Minibinder variants against a Bacteroidota DUF2071 domain-containing protein

Target sequence: MDMLKKLPLRYVGELHEVRLINFSVEKKEVLPFLPEGLQVRDYHGRALISMVNVKLRNMRPSFLPKALHFDYQHIGFRLLVNDTRYNEGEAKGIYFLRSFTDRELILQGGSWLTNYRLERAKLSEAGDAFELRQGEKYLRYRLGDEKPAAEQEELYQKVGALDRAYSYIGNELMRVQIMRERWPIEWVHCEGFETNFFLTARLEGAFQVRDVIHYQWLPPEPVASCALSC

Starting binder: MEIIDVSDDPEARKAAINFYEEAIKELLEQIAEAGGSPEETEENLEALIEFALQIAEIFPPDVRKEMLKILDRRLEEFRRRQ

Backbone model:
Amino acid sequence: MDMLKKLPLRYVGELHEVRLINFSVEKKEVLPFLPEGLQVRDYHGRALISMVNVKLRNMRPSFLPKALHFDYQHIGFRLLVNDTRYNEGEAKGIYFLRSFTDRELILQGGSWLTNYRLERAKLSEAGDAFELRQGEKYLRYRLGDEKPAAEQEELYQKVGALDRAYSYIGNELMRVQIMRERWPIEWVHCEGFETNFFLTARLEGAFQVRDVIHYQWLPPEPVASCALSC
Amino acid sequence: MEIIDVSDDPEARKAAINFYEEAIKELLEQIAEAGGSPEETEENLEALIEFALQIAEIFPPDVRKEMLKILDRRLEEFRRRQ
Repeated sequence: MDMLKKLPLRYVGELHEVRLINFSVEKKEVLPFLPEGLQVRDYHGRALISMVNVKLRNMRPSFLPKALHFDYQHIGFRLLVNDTRYNEGEAKGIYFLRSFTDRELILQGGSWLTNYRLERAKLSEAGDAFELRQGEKYLRYRLGDEKPAAEQEELYQKVGALDRAYSYIGNELMRVQIMRERWPIEWVHCEGFETNFFLTARLEGAFQVRDVIHYQWLPPEPVASCALSC
Repeated sequence: MEIIDVSDDPEARKAAINFYEEAIKELLEQIAEAGGSPEETEENLEALIEFALQIAEIFPPDVRKEMLKILDRRLEEFRRRQ
């Protein structure tokens, strides 16, 4: 009988060209996927998904020199959740509904060394236009140069301060605490948003980060061993 | 330590072995492309070996043995090309 083991490493790396494409869906569309103990965080009667599109550079365990690294692109459908059962204070959690990359090495081994389950998808970029495609499923958008005429402070506050992520590894819900300060997100115009990954998706707004973010990931921990809010 | 159980899943076993070899190949290519001094190259090789050994330790003994054979072969090939 083999015991399940994970490599408890701290990862470091750089986030390049961060784009946050925030859209809402009807809550019923995401409820079947929600882990016990996590609740949809309300956004005007709907669920809010902060999709991240980011290029990861120099990703590696912290003990490896920068010369030894993995680079890849990550697309994550990050559902905002109320996680106050598992965390004291403010509801600042996300649950990864789905995550994608176009790099086979990362697909094959990413889950063993990280908290993510990754799916293969085709990622296409042409200037400011982007498309994620997986078979007949797609998501596309174009970022513009102009700033939106009006911006909602509520959206900015909700997506700029997320600091913990939930994901399953096997049958065990895991939590990763993200060591970061608030991202220097900026509003950016987003148009042509269209997807059939969700039936009821509606664009709420987009952000970008101009700066490279130097980042650390703590080892994931079982939520059950932290059932009391830590 | 956590050990990944691939005992009864031939596809998971195959995927683990493939991941191990491809990761080592990529890291060795990175060392070669960096063009560092002999001292820098040896330091990077030592870091690669430490990481590769840690990865192998999280798998069952039969998988780990196969992984370590792959590591040894790839290191020998790399050193011959130096």

All structures and effects on binding described here are computed predictions, not measurements.

Variant 1. p.Glu2Leu + p.Glu76Ala is made on the starting binder, the initial parent. Glu2, in the N-terminal loop, grazes target Lys6, while Glu76 in helix 3 has no stable contact. With both substitutions in place, the binder is predicted to underperform the parent by a wide margin, so the parent stays. Leu2 packs against target Lys5 and Lys6, and Ala76 remains out of contact. Losing an acid near these lysines may matter, but the contacts do not explain the drop.

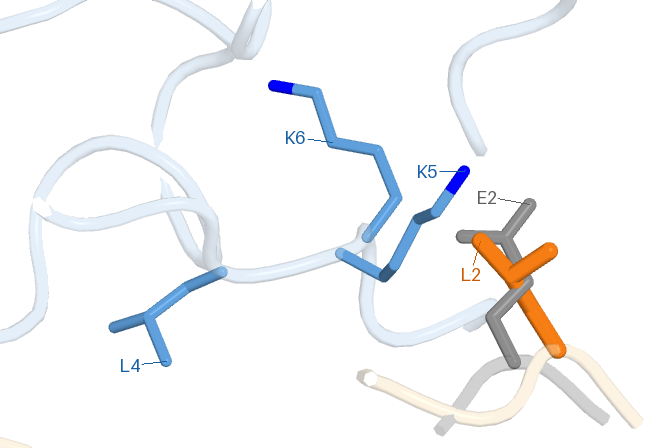
Binder p.Glu2Leu near target Leu4, Lys5 and Lys6, with the old side chain gray, the new one orange and target residues blue. Throughout, dashed lines are the polar contacts of just the one model drawn; the discussion ignores those that don't recur across predictions.

Variant 2. p.Glu2Asn + p.Phe19Gly + p.Glu26Ile changes the same loop position and two in helix 1. Phe19 lies against target Leu105, Gln108, Gly109, Trp112 and Leu113, and Glu26 meets target Phe70 and forms a salt bridge with Arg103. Predicted binding is severely impaired. Asn2 has no lasting contact, Gly19 only brushes target Trp112, and Ile26 grazes target His69. Losing both a large hydrophobic contact and a charge pair probably outweighs the new packing by binder Ala23 and Ile55.

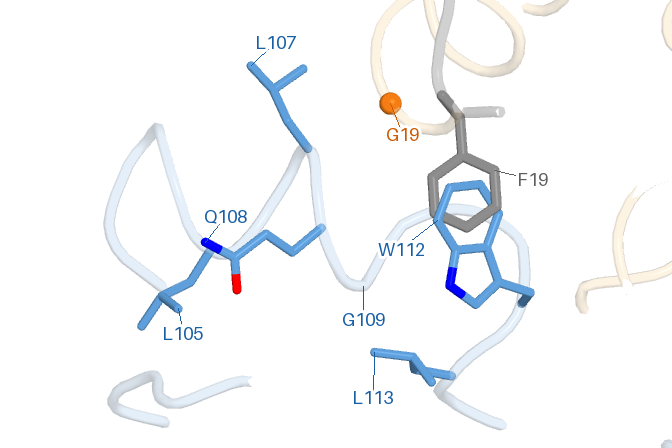
Binder p.Phe19Gly with target Leu105, Gln108, Gly109, Trp112 and Leu113.

Variant 3. p.Met1Gln + p.Ile4Trp + p.Glu26Trp replaces Glu26 and two loop residues, Met1 lightly touching target Lys6 and Ile4 resting on target Trp112. Relative to the parent, the modelled interaction is much weaker. No reliable binding arrangement emerges. Tryptophan cannot keep the salt bridge, and either new ring might crowd the interface.

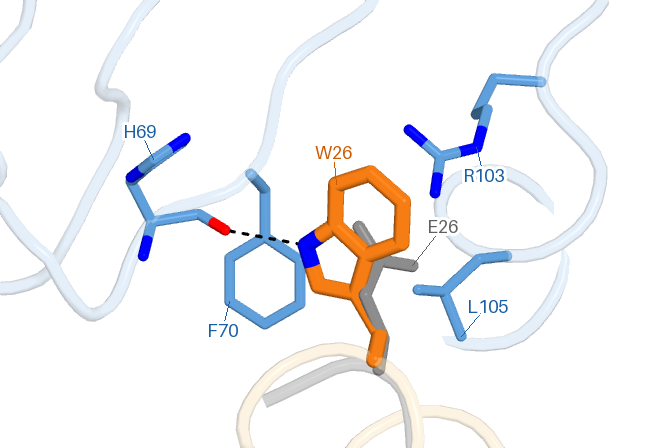
Binder p.Glu26Trp with target His69, Phe70, Arg103 and Leu105.

Variant 4. p.Asp5Asn + p.Phe19Lys + p.Glu26Arg alters a loop residue without stable contacts, along with Phe19 and Glu26 in helix 1. The complex is expected to form far less readily. The binder's placement is uncertain. Plausibly, Lys19 brings charge to a hydrophobic patch while Arg26 repels target Arg103.

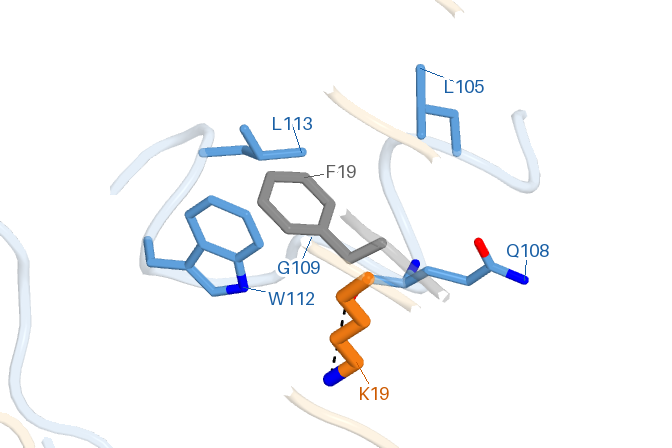
Binder p.Phe19Lys with target Leu105, Gly109, Trp112 and Leu113.

Variant 5. p.Ile3Glu + p.Ala16Met changes Ile3, which packs from the loop against target Lys5, and Ala16, which meets target Trp112 from helix 1. This binder is predicted to roughly match the parent, which is retained. Glu3 skims target Met3, and Met16 still rests on Trp112. Both positions seem to allow some latitude.

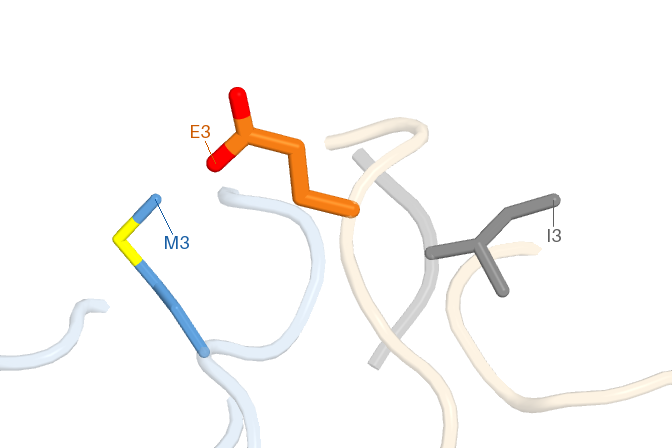
Binder p.Ile3Glu near target Met3, with the parent laid onto the variant's pose.

Variant 6. p.Ser7Phe + p.Glu22Arg + p.Phe51Asp spans three segments. Ser7 in the loop has no stable contact, Glu22 in helix 1 grazes target Leu105, and Phe51 in helix 2 nestles among target Pro61, Phe63, Leu64 and Phe70. Computed binding is greatly impaired. No dependable complex is found. Burying a carboxylate in that nonpolar cluster is a likely cause, though the other substitutions may contribute.

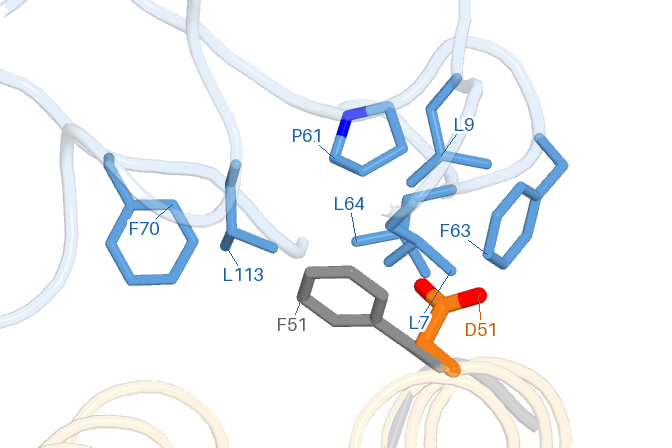
Binder p.Phe51Asp with target Pro61, Phe63, Leu64 and Phe70, the variant laid onto the parent's pose.

Variant 7. p.Phe19Arg + p.Glu26Pro replaces the helix 1 residues facing target Trp112 and Arg103. The predicted interaction becomes much weaker than the parent's. The binder has no well-defined position. Arginine probably suits the hydrophobic patch poorly, and proline both removes the acid and may distort the helix.

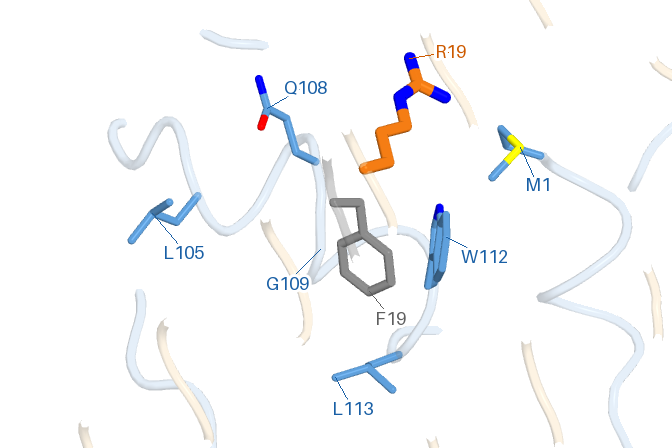
Binder p.Phe19Arg with target Leu105, Gln108, Gly109, Trp112 and Leu113.

Variant 8. p.Ser7Asp + p.Leu27Ala + p.Ile55Leu changes loop residue Ser7, Leu27 in helix 1, which lies against target Leu68 and Phe70, and Ile55 in helix 2, which brushes target Leu7. The complex is predicted to form much less readily. Its geometry is unresolved. Alanine may be too short to cover Leu68 and Phe70, but its effect is not isolated.

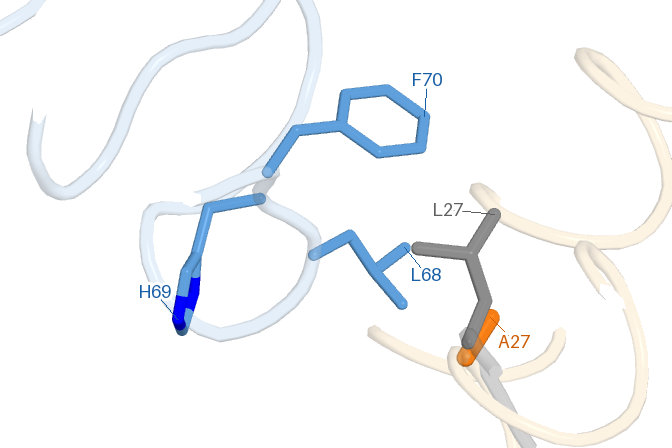
Binder p.Leu27Ala with target Leu68, His69 and Phe70.

Variant 9. p.Met1Ile + p.Glu2Lys + p.Ala47Leu changes the two terminal residues that graze target Lys6, and Ala47, which meets target Pro65 from helix 2. With these in place, the binder is expected to fall far short of the parent. Ile1 packs against target Pro8, Lys2 has no stable partner, and Leu47 stays on Pro65. Repulsion between Lys2 and the target's lysines is possible, but the contacts offer no clear explanation.

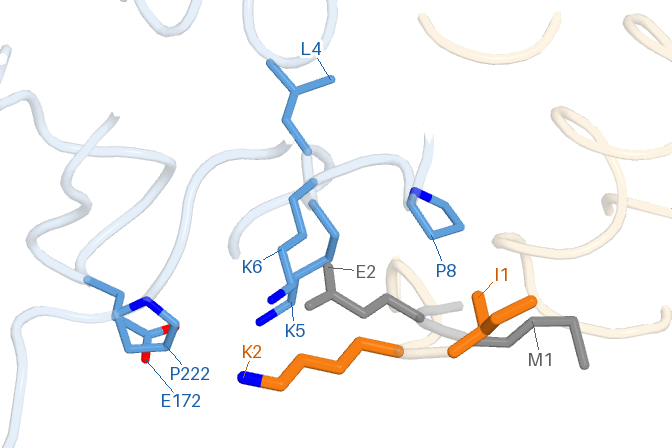
Binder p.Met1Ile + p.Glu2Lys near target Lys5, Lys6 and Pro8.

Variant 10. p.Phe19Gly + p.Glu22Met + p.Asn44Arg replaces two helix 1 residues beside target Leu105, and Asn44 in helix 2, which skims target Pro65, Ala67 and Leu68. Modelled binding is impaired. Gly19 and Arg44 make only glancing contacts, while Met22 packs against target Glu104, Leu105 and Gln108. The loss is smaller than in variant 2, perhaps because Glu26 survives or Met22 partly makes up for the missing ring.

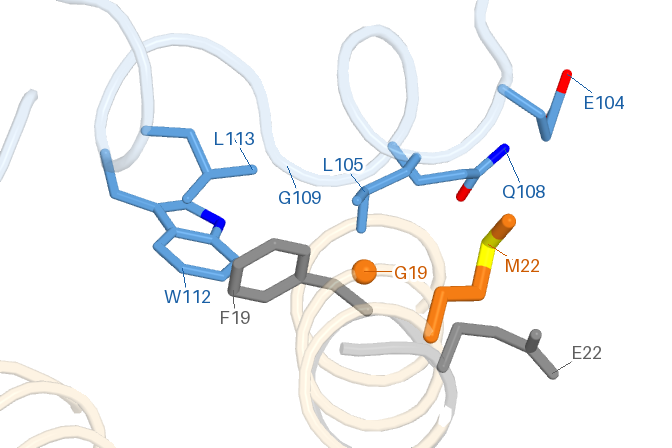
Binder p.Phe19Gly + p.Glu22Met with target Glu104, Leu105, Gln108 and Trp112.

Variant 11. p.Asn18Thr + p.Asn44Thr changes Asn18 in helix 1, which has no stable contact, and the lightly engaged Asn44. Relative to the parent, the computed interaction is far weaker. Thr18 stays out of contact, Thr44 packs against target Leu68, and binder Met1 reaches target Leu7. These contacts do not account for the loss.

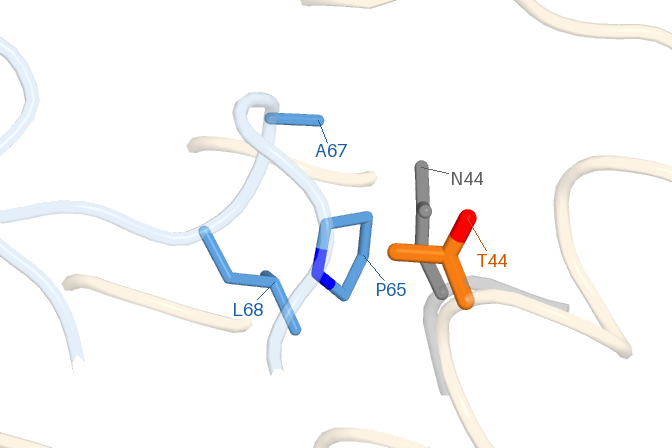
Binder p.Asn44Thr with target Pro65, Ala67 and Leu68.

Variant 12. p.Ile3His + p.Asn18Gln replaces the loop residue resting on target Lys5, along with the unengaged Asn18. The complex is expected to form less readily. His3 only brushes target Met3, Gln18 grazes target Gln108, and binder Ile58 loses target Leu7. That last change may matter, since variant 5 gives up the Lys5 packing at position 3 without apparent cost.

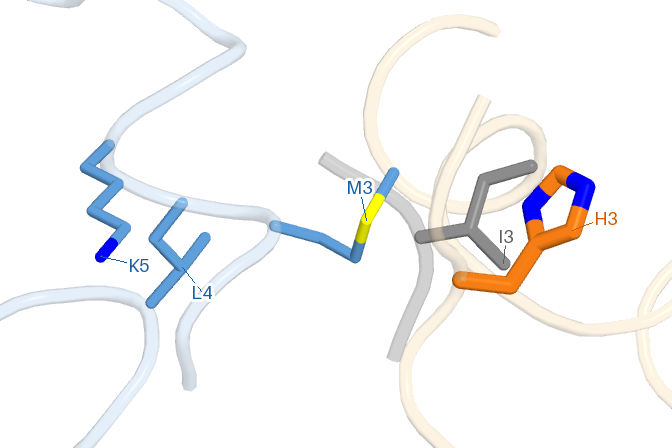
Binder p.Ile3His with target Met3, Leu4 and Lys5.

Variant 13. p.Glu26Ser + p.Gln30Asn + p.Phe51Asn changes the salt-bridging Glu26, Phe51 in the nonpolar cluster, and Gln30 in helix 1, which packs against target His69 and hydrogen-bonds to its backbone. This binder is predicted to underperform the parent. Ser26 hydrogen-bonds to target Arg103 and Asn30 keeps both His69 interactions, but Asn51 only skims target Phe63 and Leu64. The binder shifts, and its Glu50, Gln54 and Ile58 lose packing, suggesting that Phe51 helps seat helix 2.

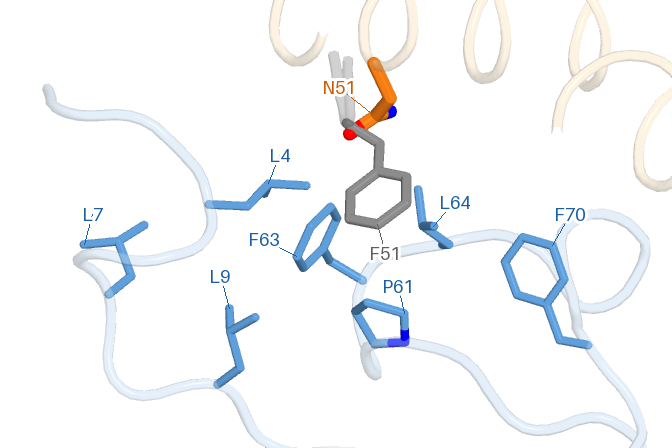
Binder p.Phe51Asn with target Pro61, Phe63, Leu64 and Phe70.

Variant 14. p.Asp5His + p.Glu22Tyr + p.Phe51Val alters the unengaged Asp5, Glu22 beside target Leu105, and Phe51 in helix 2. Predicted binding is heavily impaired. No trustworthy placement results. Valine is hydrophobic but may be too small for the cluster. Since variant 13 loses less with asparagine there, His5 or Tyr22 may share the blame.

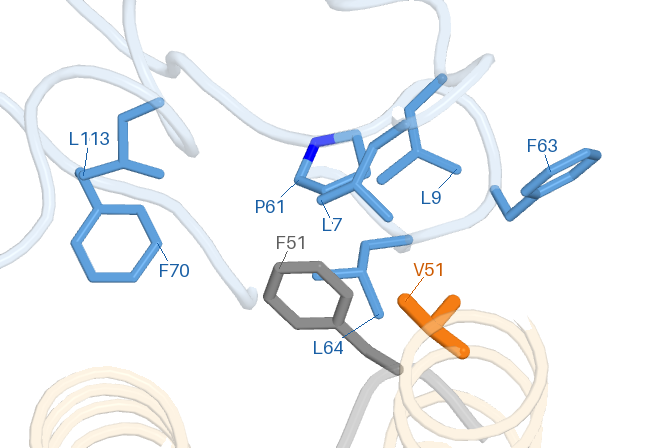
Binder p.Phe51Val with target Pro61, Phe63, Leu64 and Phe70.

Variant 15. p.Glu2Ser + p.Leu27Gly + p.Gln54Arg replaces Glu2 near target Lys6, Leu27 on target Leu68 and Phe70, and Gln54, which meets target Phe63 from helix 2. The modelled interaction is weaker than the parent's. Ser2 packs against Lys6 and Arg54 against target Leu7 and Phe63, but Gly27 scarcely reaches Leu68, and binder Glu50 and Ile58 lose packing. Shortening Leu27 again looks costly, though the milder loss than in variant 8 suggests the accompanying substitutions matter too.

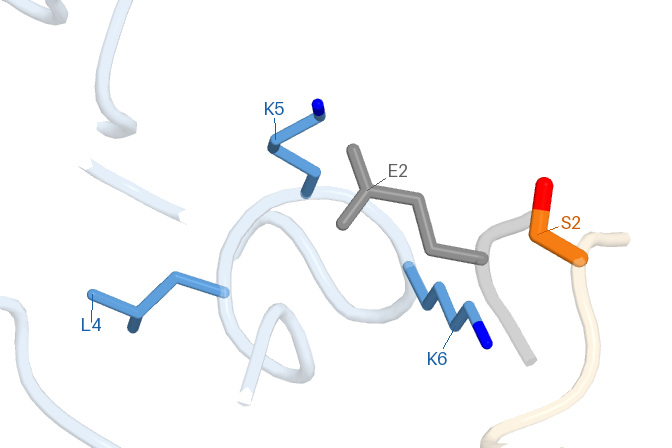
Binder p.Glu2Ser with target Leu4, Lys5 and Lys6.

Variant 16. p.Glu22Asn + p.Ile31Val + p.Glu50Arg changes Glu22 beside target Leu105, Ile31 in helix 1 on target Leu68, and Glu50 in helix 2 on target Phe63. The complex is predicted to form more readily, and this variant becomes the parent. Asn22 hydrogen-bonds to target Gln108, Val31 only grazes Leu68, and Arg50 still lies against Phe63. The new bond may help, as may arginine's affinity for aromatic rings, but neither is tested alone.

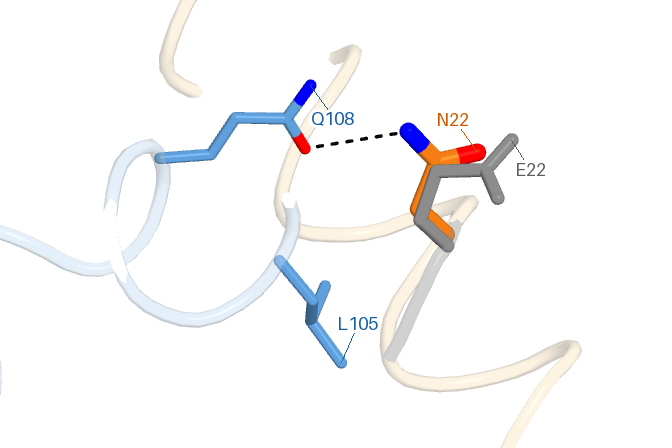
Binder p.Glu22Asn with target Leu105 and Gln108.

Variant 17. p.Phe19Leu + p.Gln54Val + p.Ile58Val shortens Phe19 on the target's Trp112 patch and two helix 2 residues, Gln54 on target Phe63 and Ile58 on target Leu7. With these in place, the binder is expected to underperform the new parent, which stays. Leu19 keeps target Gln108, Gly109 and Trp112 but loses Leu105 and Leu113. Val54 only brushes target Leu9, while Val58 holds Leu7. The smaller side chains probably cover too little surface.

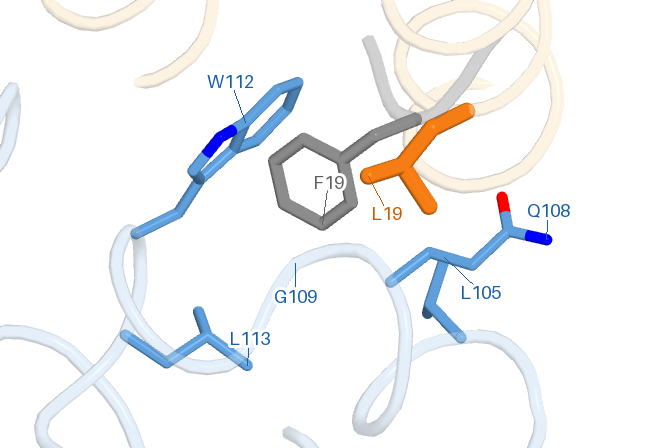
Binder p.Phe19Leu with target Leu105, Gln108, Gly109, Trp112 and Leu113.

Variant 18. p.Ala23Val + p.Asn44Tyr enlarges two lightly engaged residues, Ala23 in helix 1 beside target Leu105 and Asn44 in helix 2 beside target Pro65, Ala67 and Leu68. Predicted binding is improved, and both substitutions are kept. Val23 packs against target Phe70 and Leu105, and Tyr44 against Pro65 and Ala67. Each plausibly adds nonpolar contact where there was room for it, though their shares are unknown.

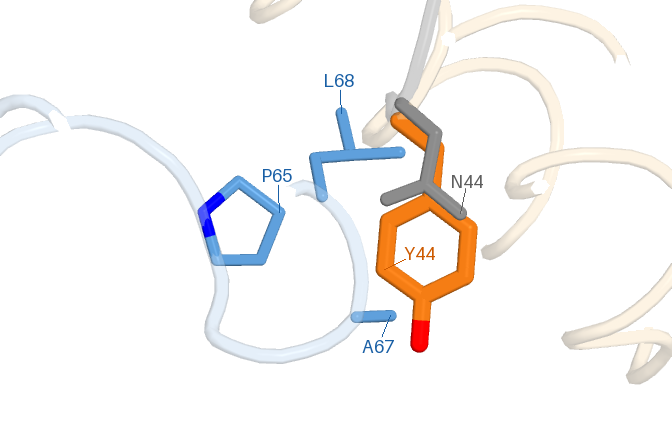
Binder p.Asn44Tyr with target Pro65, Ala67 and Leu68.

The best design overall is variant 18, carrying p.Glu22Asn + p.Ala23Val + p.Ile31Val + p.Asn44Tyr + p.Glu50Arg. It is predicted to bind better than the starting binder, with a confidently modelled interface.

Final binder: MEIIDVSDDPEARKAAINFYENVIKELLEQVAEAGGSPEETEEYLEALIRFALQIAEIFPPDVRKEMLKILDRRLEEFRRRQ

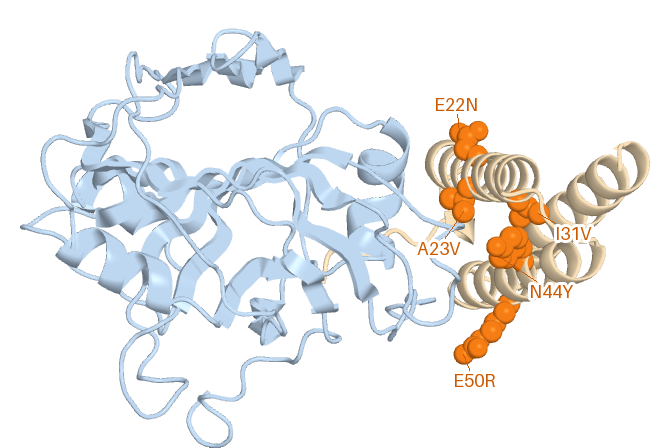
The final complex, with the target pale blue, the binder pale orange and side chains that differ from the start as orange spheres.

The predictions favor large aromatic side chains at two binder positions: Phe19 against the target helix from Leu105 to Leu113, and Phe51 among target Leu9, Pro61, Phe63, Leu64 and Phe70. They also favor nonpolar bulk around these, with binder Leu27 on target Leu68 and Phe70, Val23 between target Phe70 and Leu105, and Tyr44 on target Pro65 and Ala67. Binder Ala16 and Phe59 cover target Trp112, and binder Gln54 and Ile58 cover target Leu7.

The favored polar contacts are an acid at binder position 26 for target Arg103 and an amide at 30 for the target His69 backbone. Binder Asn22 and Arg50 are worth keeping, although the Asn22 hydrogen bond is not evident in the final complex.

The predictions argue against charged or smaller residues at binder positions 19 and 51, shortening Leu27, and replacing Glu26. Every variant altering binder Glu2 or Asn18 also fares worse, so sparse contacts do not make a position safe to change. Because every variant combines substitutions, these preferences for single positions remain inferences.